Interviewer: This site mixes greasy side chains with charged ones across helices and loops, so a binder has to cover the first without stranding the second. The target is an XRE family transcriptional regulator from Butyricimonas, possibly just one domain of it, and the binder is an 89-residue minibinder.

Target: MKTKVQLYTSEKAKQYRLDADMSLRYLGDCLNVSHTFIHDVEDPEKDQAYNLNHINELAKIFKCTLWDFIPEKPL

Starting binder: SPPMTDDERDQFDNASMYLQIRAAQIASGAATLDGLSPETRAAMRAHAEIFRELRAEFSDEQLQAIIRQQGGDKTLDDLEAFVDEILNS

How do they meet?

Designer: Every structure and binding effect here is computed, not measured. The binder's first helix runs past target Thr3, Lys4, Val5, Leu52, Trp67 and Ile70. Its second meets target Lys73 and Pro74, and its third hydrogen-bonds to target Leu52, backbone to backbone.

Interviewer: Taking replacements in the binder, would I regret ordering R22M with A23L?

Designer: Probably; predicted binding gets far worse. Binder Arg22 lies against target Trp67, while Ala23 makes no lasting contact. The mutant has no reliable placement on the target. Losing an arginine beside an aromatic ring may matter, but the added leucine could too.

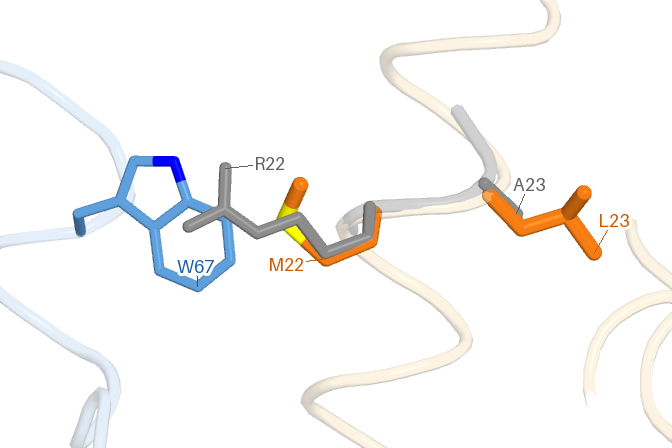
R22M and A23L near target Trp67, overlaid on the earlier pose, with old side chains gray, new ones orange and target residues blue. Throughout, dashed lines are the polar contacts of just the one model drawn; a bond that most other predictions lack is treated as absent in the text.

Interviewer: Is R9Q with D10G an upgrade over the current lead?

Designer: No, it's a large predicted downgrade. Binder Arg9 only grazes the target, but Asp10 touches target Thr3 and Lys4 and hydrogen-bonds to the Lys4 backbone. Glycine removes that side chain and tends to loosen helices, which may be why no dependable complex emerges.

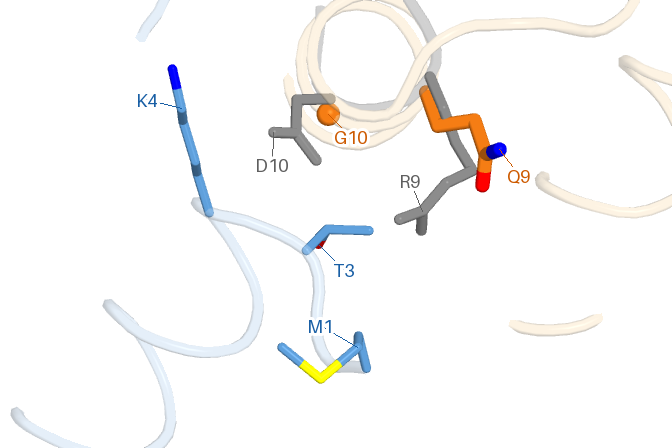
D10G and R9Q near target Met1, Thr3 and Lys4.

Interviewer: What happens to binding with R9K and A46S?

Designer: It is predicted to deteriorate sharply. Binder Arg9 skims target Met1 and Thr3, and Ala46 rests against target Pro74. Both replacements are mild, yet the binding arrangement becomes uncertain. The contacts don't explain it.

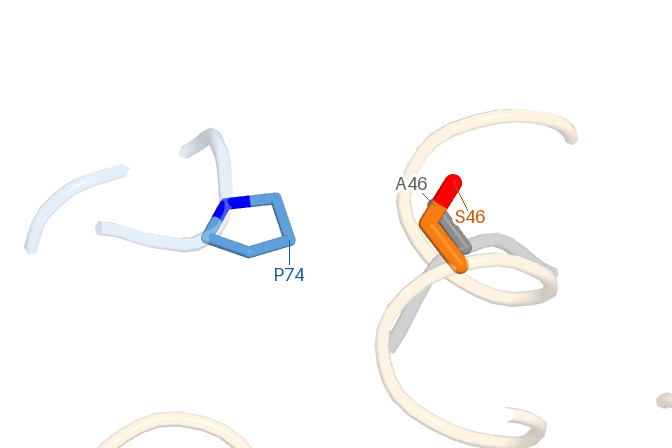
A46S beside target Pro74.

Interviewer: Would I regret A43S?

Designer: No, it improves predicted binding. Binder Ala43 hardly reaches target Glu72, whereas serine hydrogen-bonds to its backbone. A small hydroxyl seems to suit this loop's exposed backbone. Binder Asn14 also gains a hydrogen bond to the backbone of target Leu75, though Ala46 loses its hold on target Pro74. This becomes the current lead.

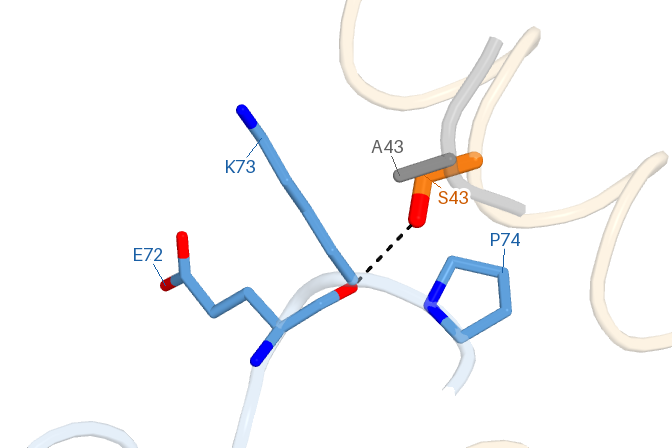
A43S beside target Glu72, Lys73 and Pro74.

Interviewer: Is I21W with Q70M an upgrade?

Designer: No, a steep downgrade is predicted, with no trustworthy pose. Binder Ile21 nestles among target Leu52, Trp67 and Ile70, where tryptophan may be too bulky. Binder Gln70 bonds to target Leu52 through its backbone, which methionine could also do, but the effects aren't separated.

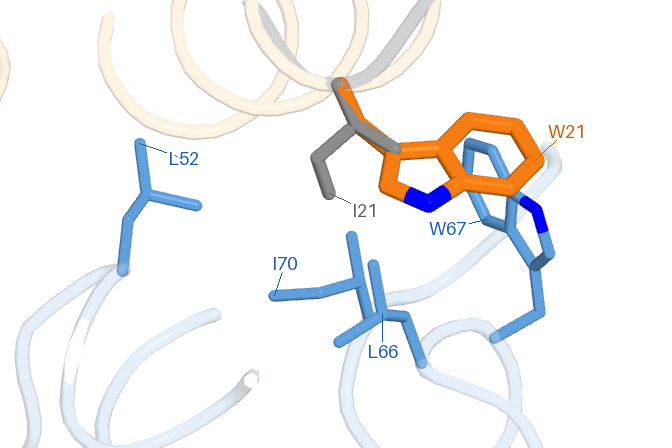
I21W overlaid on the earlier pose, with target Leu52, Leu66, Trp67 and Ile70.

Interviewer: What happens with D10P, R22K, Q70E and G71Y?

Designer: Modelled binding collapses, leaving no clear placement. Proline can't reproduce binder Asp10's side-chain bonding near target Lys4 and may distort the helix. Lysine lacks Arg22's flat end against target Trp67, while the other replacements add charge and bulk near target Asn51, Leu52 and Asn53. Any could contribute.

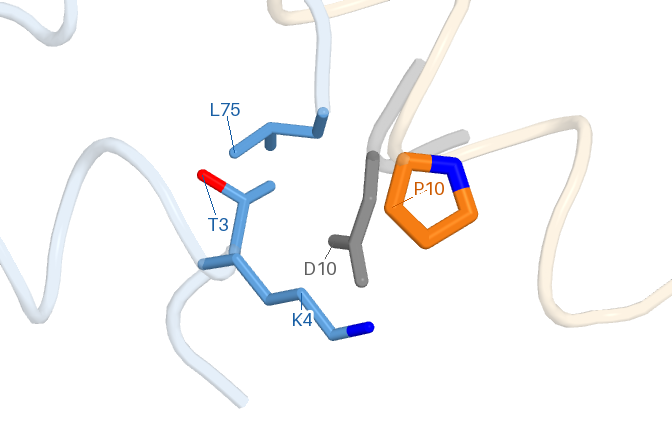
D10P overlaid on the earlier pose, with target Thr3, Lys4 and Leu75.

Interviewer: Would I regret M17W, Y18R, S43T and Q70V together?

Designer: Probably; expected binding is much worse, and the pose is unresolved. In the lead, binder Met17 covers target Leu52 and Ile70, Tyr18 meets target Trp67 and Glu72, and Ser43 and Gln70 make hydrogen bonds. With all these disturbed, no single cause stands out.

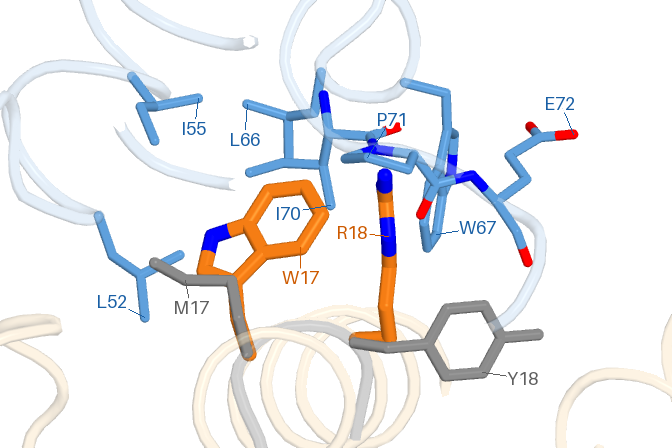
M17W and Y18R overlaid on the earlier pose, with target Leu52, Trp67, Ile70, Glu72 and neighbours.

Interviewer: Is the combination R9Y, I21M, S43T and I50V an upgrade?

Designer: No, it's a major predicted downgrade. Binder Arg9 touches target Thr3, Ile21 fills the greasy patch, Ser43 bonds to target Glu72, and Ile50 meets target Pro74. The mutant finds no convincing fit. Most of these replacements preserve chemical character, so shape may matter as well.

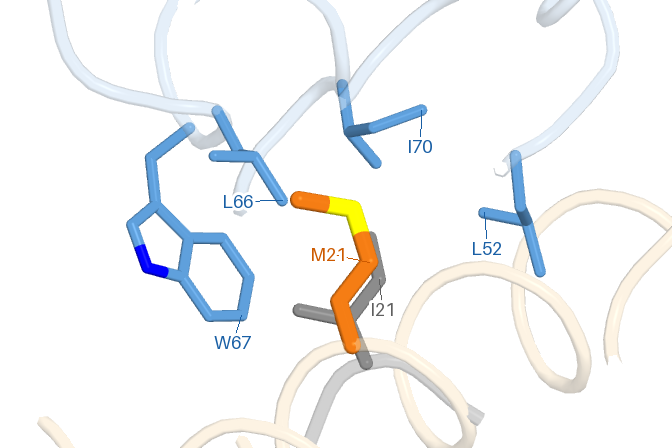
I21M among target Leu52, Leu66, Trp67 and Ile70.

Interviewer: What happens with Y18P and Q70I?

Designer: Predicted binding falls a long way, and no credible pose remains. Proline removes the ring that binder Tyr18 sets against target Trp67 and Glu72, and may kink the helix. Isoleucine might also disturb binder Gln70's backbone pairing with target Leu52.

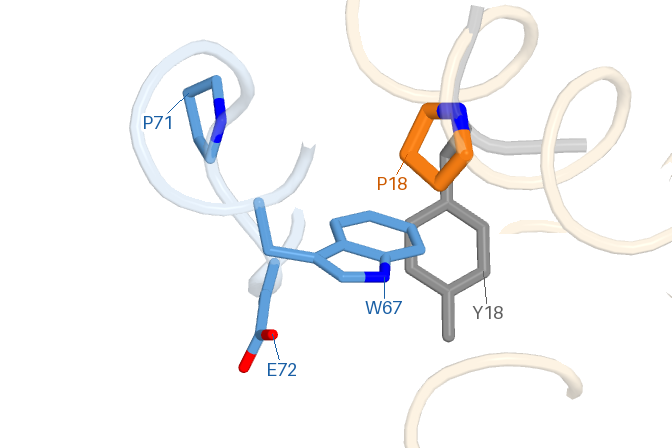
Y18P overlaid on the earlier pose, with target Trp67, Pro71 and Glu72.

Interviewer: Would I regret Y18E with Q20E?

Designer: Probably; computed binding is far poorer. Binder Tyr18 and Gln20 help cover target Trp67 and Leu52. The mutant's position is uncertain, but the lead's geometry suggests a problem: negative charges would sit beside greasy surfaces and target Glu72.

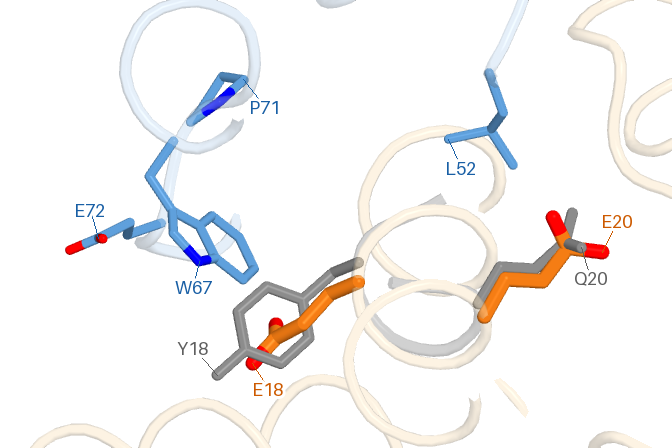
Y18E and Q20E overlaid on the earlier pose, with target Leu52, Trp67, Pro71 and Glu72.

Interviewer: Is N14M with A27S an upgrade?

Designer: Yes, it's a predicted upgrade. Methionine keeps binder Asn14's contacts with target Val5 and Leu75 and adds Pro74. Hydrogen bonds from binder positions 14 and 10 to the target backbone disappear, so extra nonpolar contact may compensate. Position 27 makes no persistent contact either way, though an indirect effect is possible. Both replacements enter the current lead.

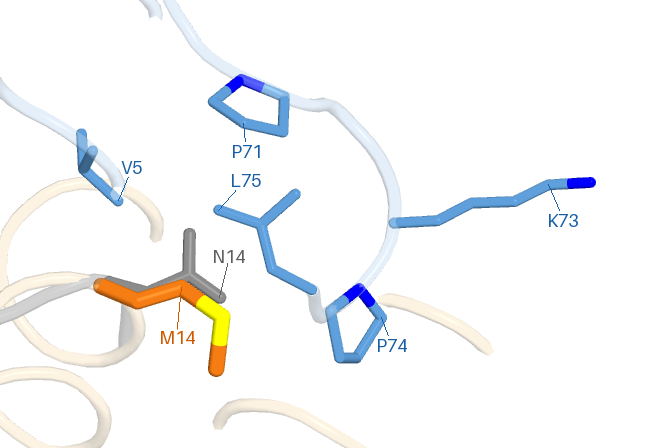
N14M near target Val5, Pro71, Lys73, Pro74 and Leu75.

Interviewer: What happens with Q25E and Q69R?

Designer: Predicted binding stays about level. Binder Gln25 only brushes target Trp67, whereas glutamate lies against it and forms a hydrogen bond. Position 69 stays at the fringe of target Asn51, and binder Asp13 picks up target Val5. The added contacts bring no clear gain, so the lead stands.

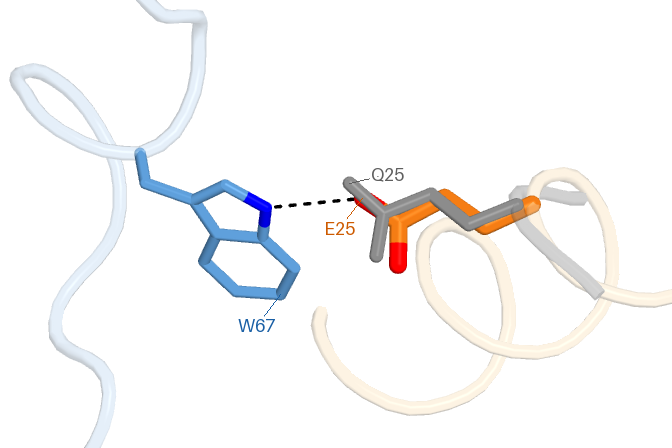
Q25E beside target Trp67.

Interviewer: Would I regret D10N, I21K, Q70I and G71Y?

Designer: Probably; predicted binding is much worse, without a settled pose. Lysine at binder position 21 would bury a charge among target Leu52, Trp67 and Ile70. That is a plausible cause, but the mutant also removes an acid beside target Lys4 and remodels the binder near target Leu52.

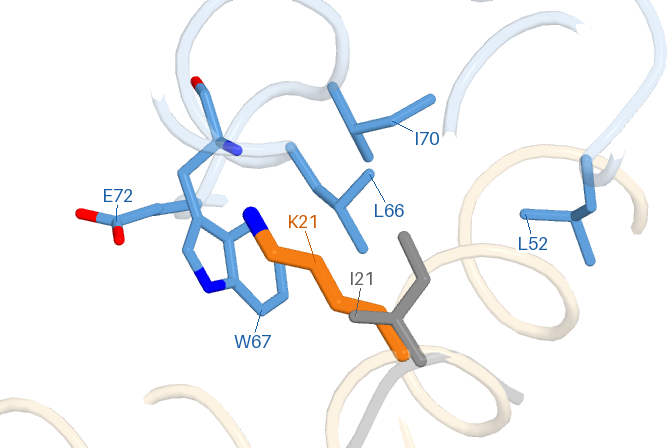
I21K overlaid on the earlier pose, with target Leu52, Leu66, Trp67, Ile70 and Glu72.

Interviewer: Is the set Y18F, Q20R, R22H and E39R an upgrade?

Designer: No, it's a severe predicted downgrade, with no well-defined complex. Binder Glu39 forms a salt bridge with target Lys73, which arginine would be expected to repel. The other replacements alter the cover over target Trp67 and Leu52, so the blame can't be assigned.

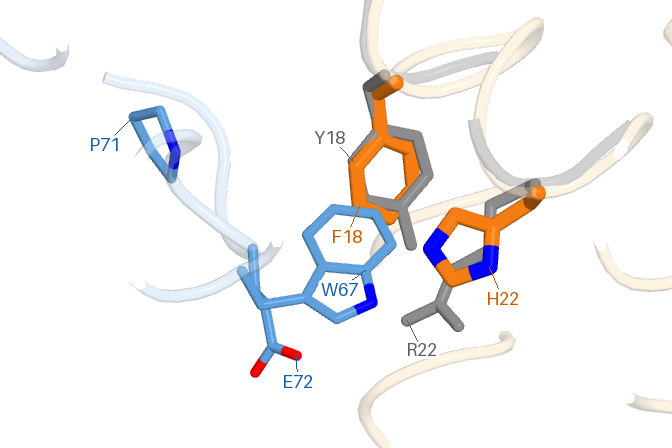
Y18F and R22H overlaid on the earlier pose, with target Trp67, Pro71 and Glu72.

Interviewer: What happens when Q25E comes with A46E?

Designer: Binding is predicted to improve. Binder Glu25 again hydrogen-bonds to target Trp67, presumably at the ring NH, and Glu46 settles against target Pro74, which alanine scarcely reached. Binder Asp10 regains its bond to target Lys4, Met14 trades target Pro74 and Leu75 for Pro71, and Met17 loses target Ile70. The earlier level result hints that Glu46 matters, but neither replacement appears alone. The pair joins the current lead.

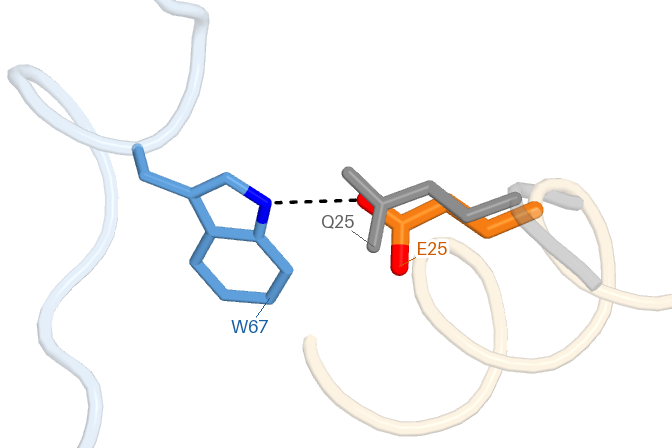
Q25E next to target Trp67.

Interviewer: Would I regret R9L with Q11R?

Designer: Not really; predicted binding is essentially unchanged. Leucine keeps binder Arg9's contact with target Thr3 but gives up its hydrogen bond to the Met1 backbone, which therefore looks dispensable. Binder Asp10 slips off target Thr3, and position 11 stays out of steady contact. Neither replacement is kept.

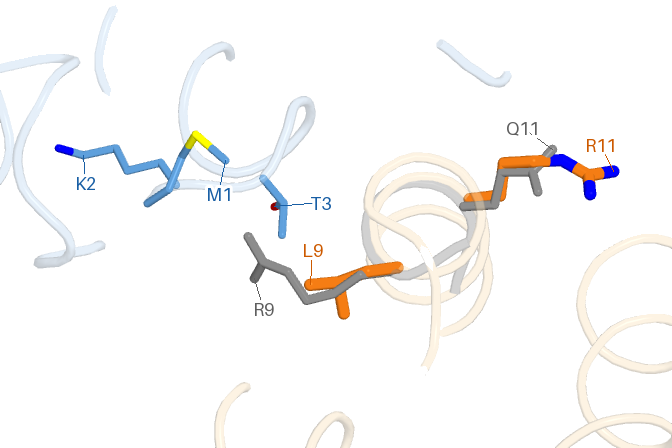
R9L and Q11R near target Met1, Lys2 and Thr3.

Interviewer: Is Q69R alone an upgrade?

Designer: No, it's a sideways move in the predictions. Binder Gln69 grazes target Asn51, and arginine extends that faint contact to Thr3 and Gln6. Binder Asp10 loses its hydrogen bond to target Lys4. The lead stays as it is.

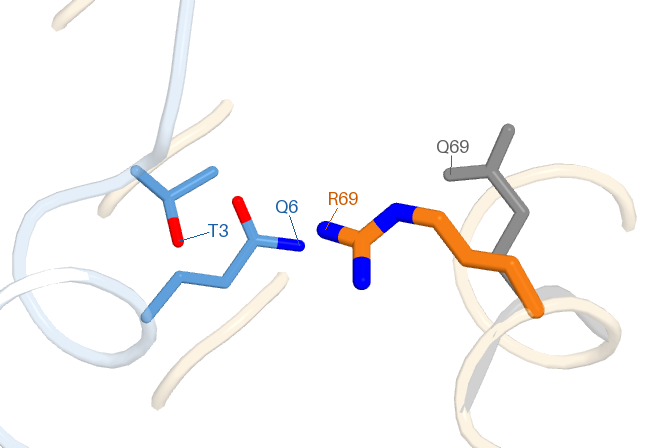
Q69R near target Thr3 and Gln6.

Interviewer: What happens with D6M, M14W, E25Y and S43N?

Designer: Predicted binding deteriorates badly. Binder Met6 gains contact with target Met1, and Trp14 meets target Lys73 and Pro74 instead of Val5 and Pro71. But Tyr25 loses the hydrogen bond to target Trp67, and Asn43 lets go of target Glu72. Binder Tyr18 also loses its bond to Glu72, and Glu46 leaves Pro74. The added bulk seems a poor trade for those interactions.

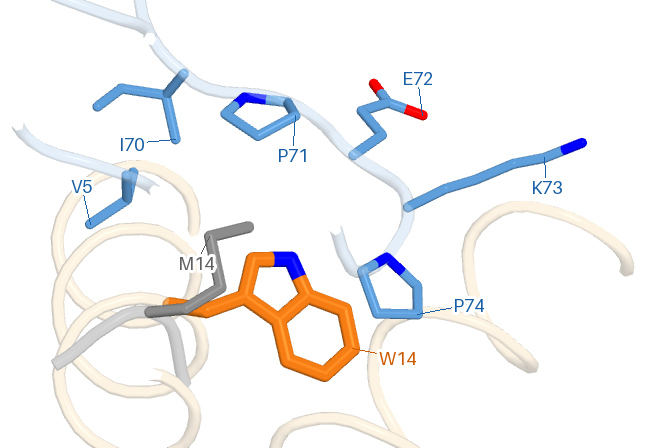
M14W with target Val5 and the stretch from Ile70 to Pro74.

Interviewer: Would I regret R9L, M14T, I26V and Q69R?

Designer: No, they improve predicted binding. Binder Thr14 touches target Leu75 in place of Val5 and Pro71, Met17 recovers target Ile70, and Glu46 gains a salt bridge to target Lys73. Binder Leu9 holds target Thr3 as Asp10 leaves it, Arg69 stays peripheral, and Val26 makes no lasting contact. R9L and Q69R featured in level mutants, so the smaller threonine may let its neighbours settle, though it isn't isolated. All four are kept.

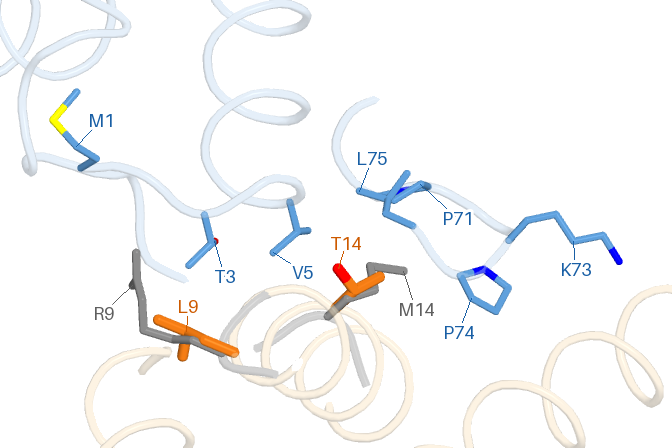
M14T and R9L near target Met1, Thr3, Val5, Pro71, Lys73, Pro74 and Leu75.

Interviewer: Which design is best overall?

Designer: That last mutant, which has a confidently modelled interface and is predicted to bind far better than the start. It carries R9L, N14T, Q25E, I26V, A27S, A43S, A46E and Q69R.

Final binder: SPPMTDDELDQFDTASMYLQIRAAEVSSGAATLDGLSPETRASMREHAEIFRELRAEFSDEQLQAIIRRQGGDKTLDDLEAFVDEILNS

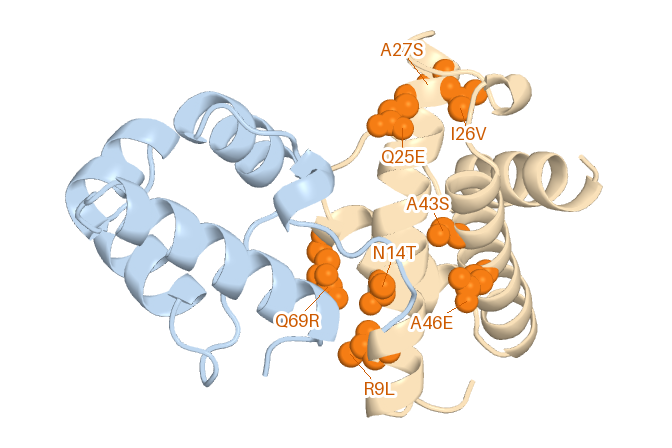
The final complex, with the target pale blue, the binder pale orange and side chains that differ from the start as orange spheres.

Interviewer: So what does this target want from a binder?

Designer: The predictions favor a snug nonpolar centre, with binder Met17 and Ile21 over target Leu52 and Ile70, and Gln20 alongside. Around target Trp67 they favor binder Ile21, aromatic Tyr18, Arg22 and a hydrogen-bond acceptor such as Glu25. Tyr18 and Arg22 also engage target Glu72.

Along the target's loop from Glu72 to Leu75, they favor a small hydroxyl at binder position 43, the clearest single gain, plus an acid at 46, His47 and Ile50 against target Pro74, and a modest side chain at 14. Binder Asp10 and Asp13 hydrogen-bond to target Lys4 and Thr3, and Gln70 pairs its backbone with target Leu52. Binder positions 9 and 69 allow some variation.

They disfavor extra bulk or buried charge in the centre, proline or glycine in the first helix, larger residues at 43, and positive charge facing target Lys73. Those cautions come from combined replacements, so each remains an inference.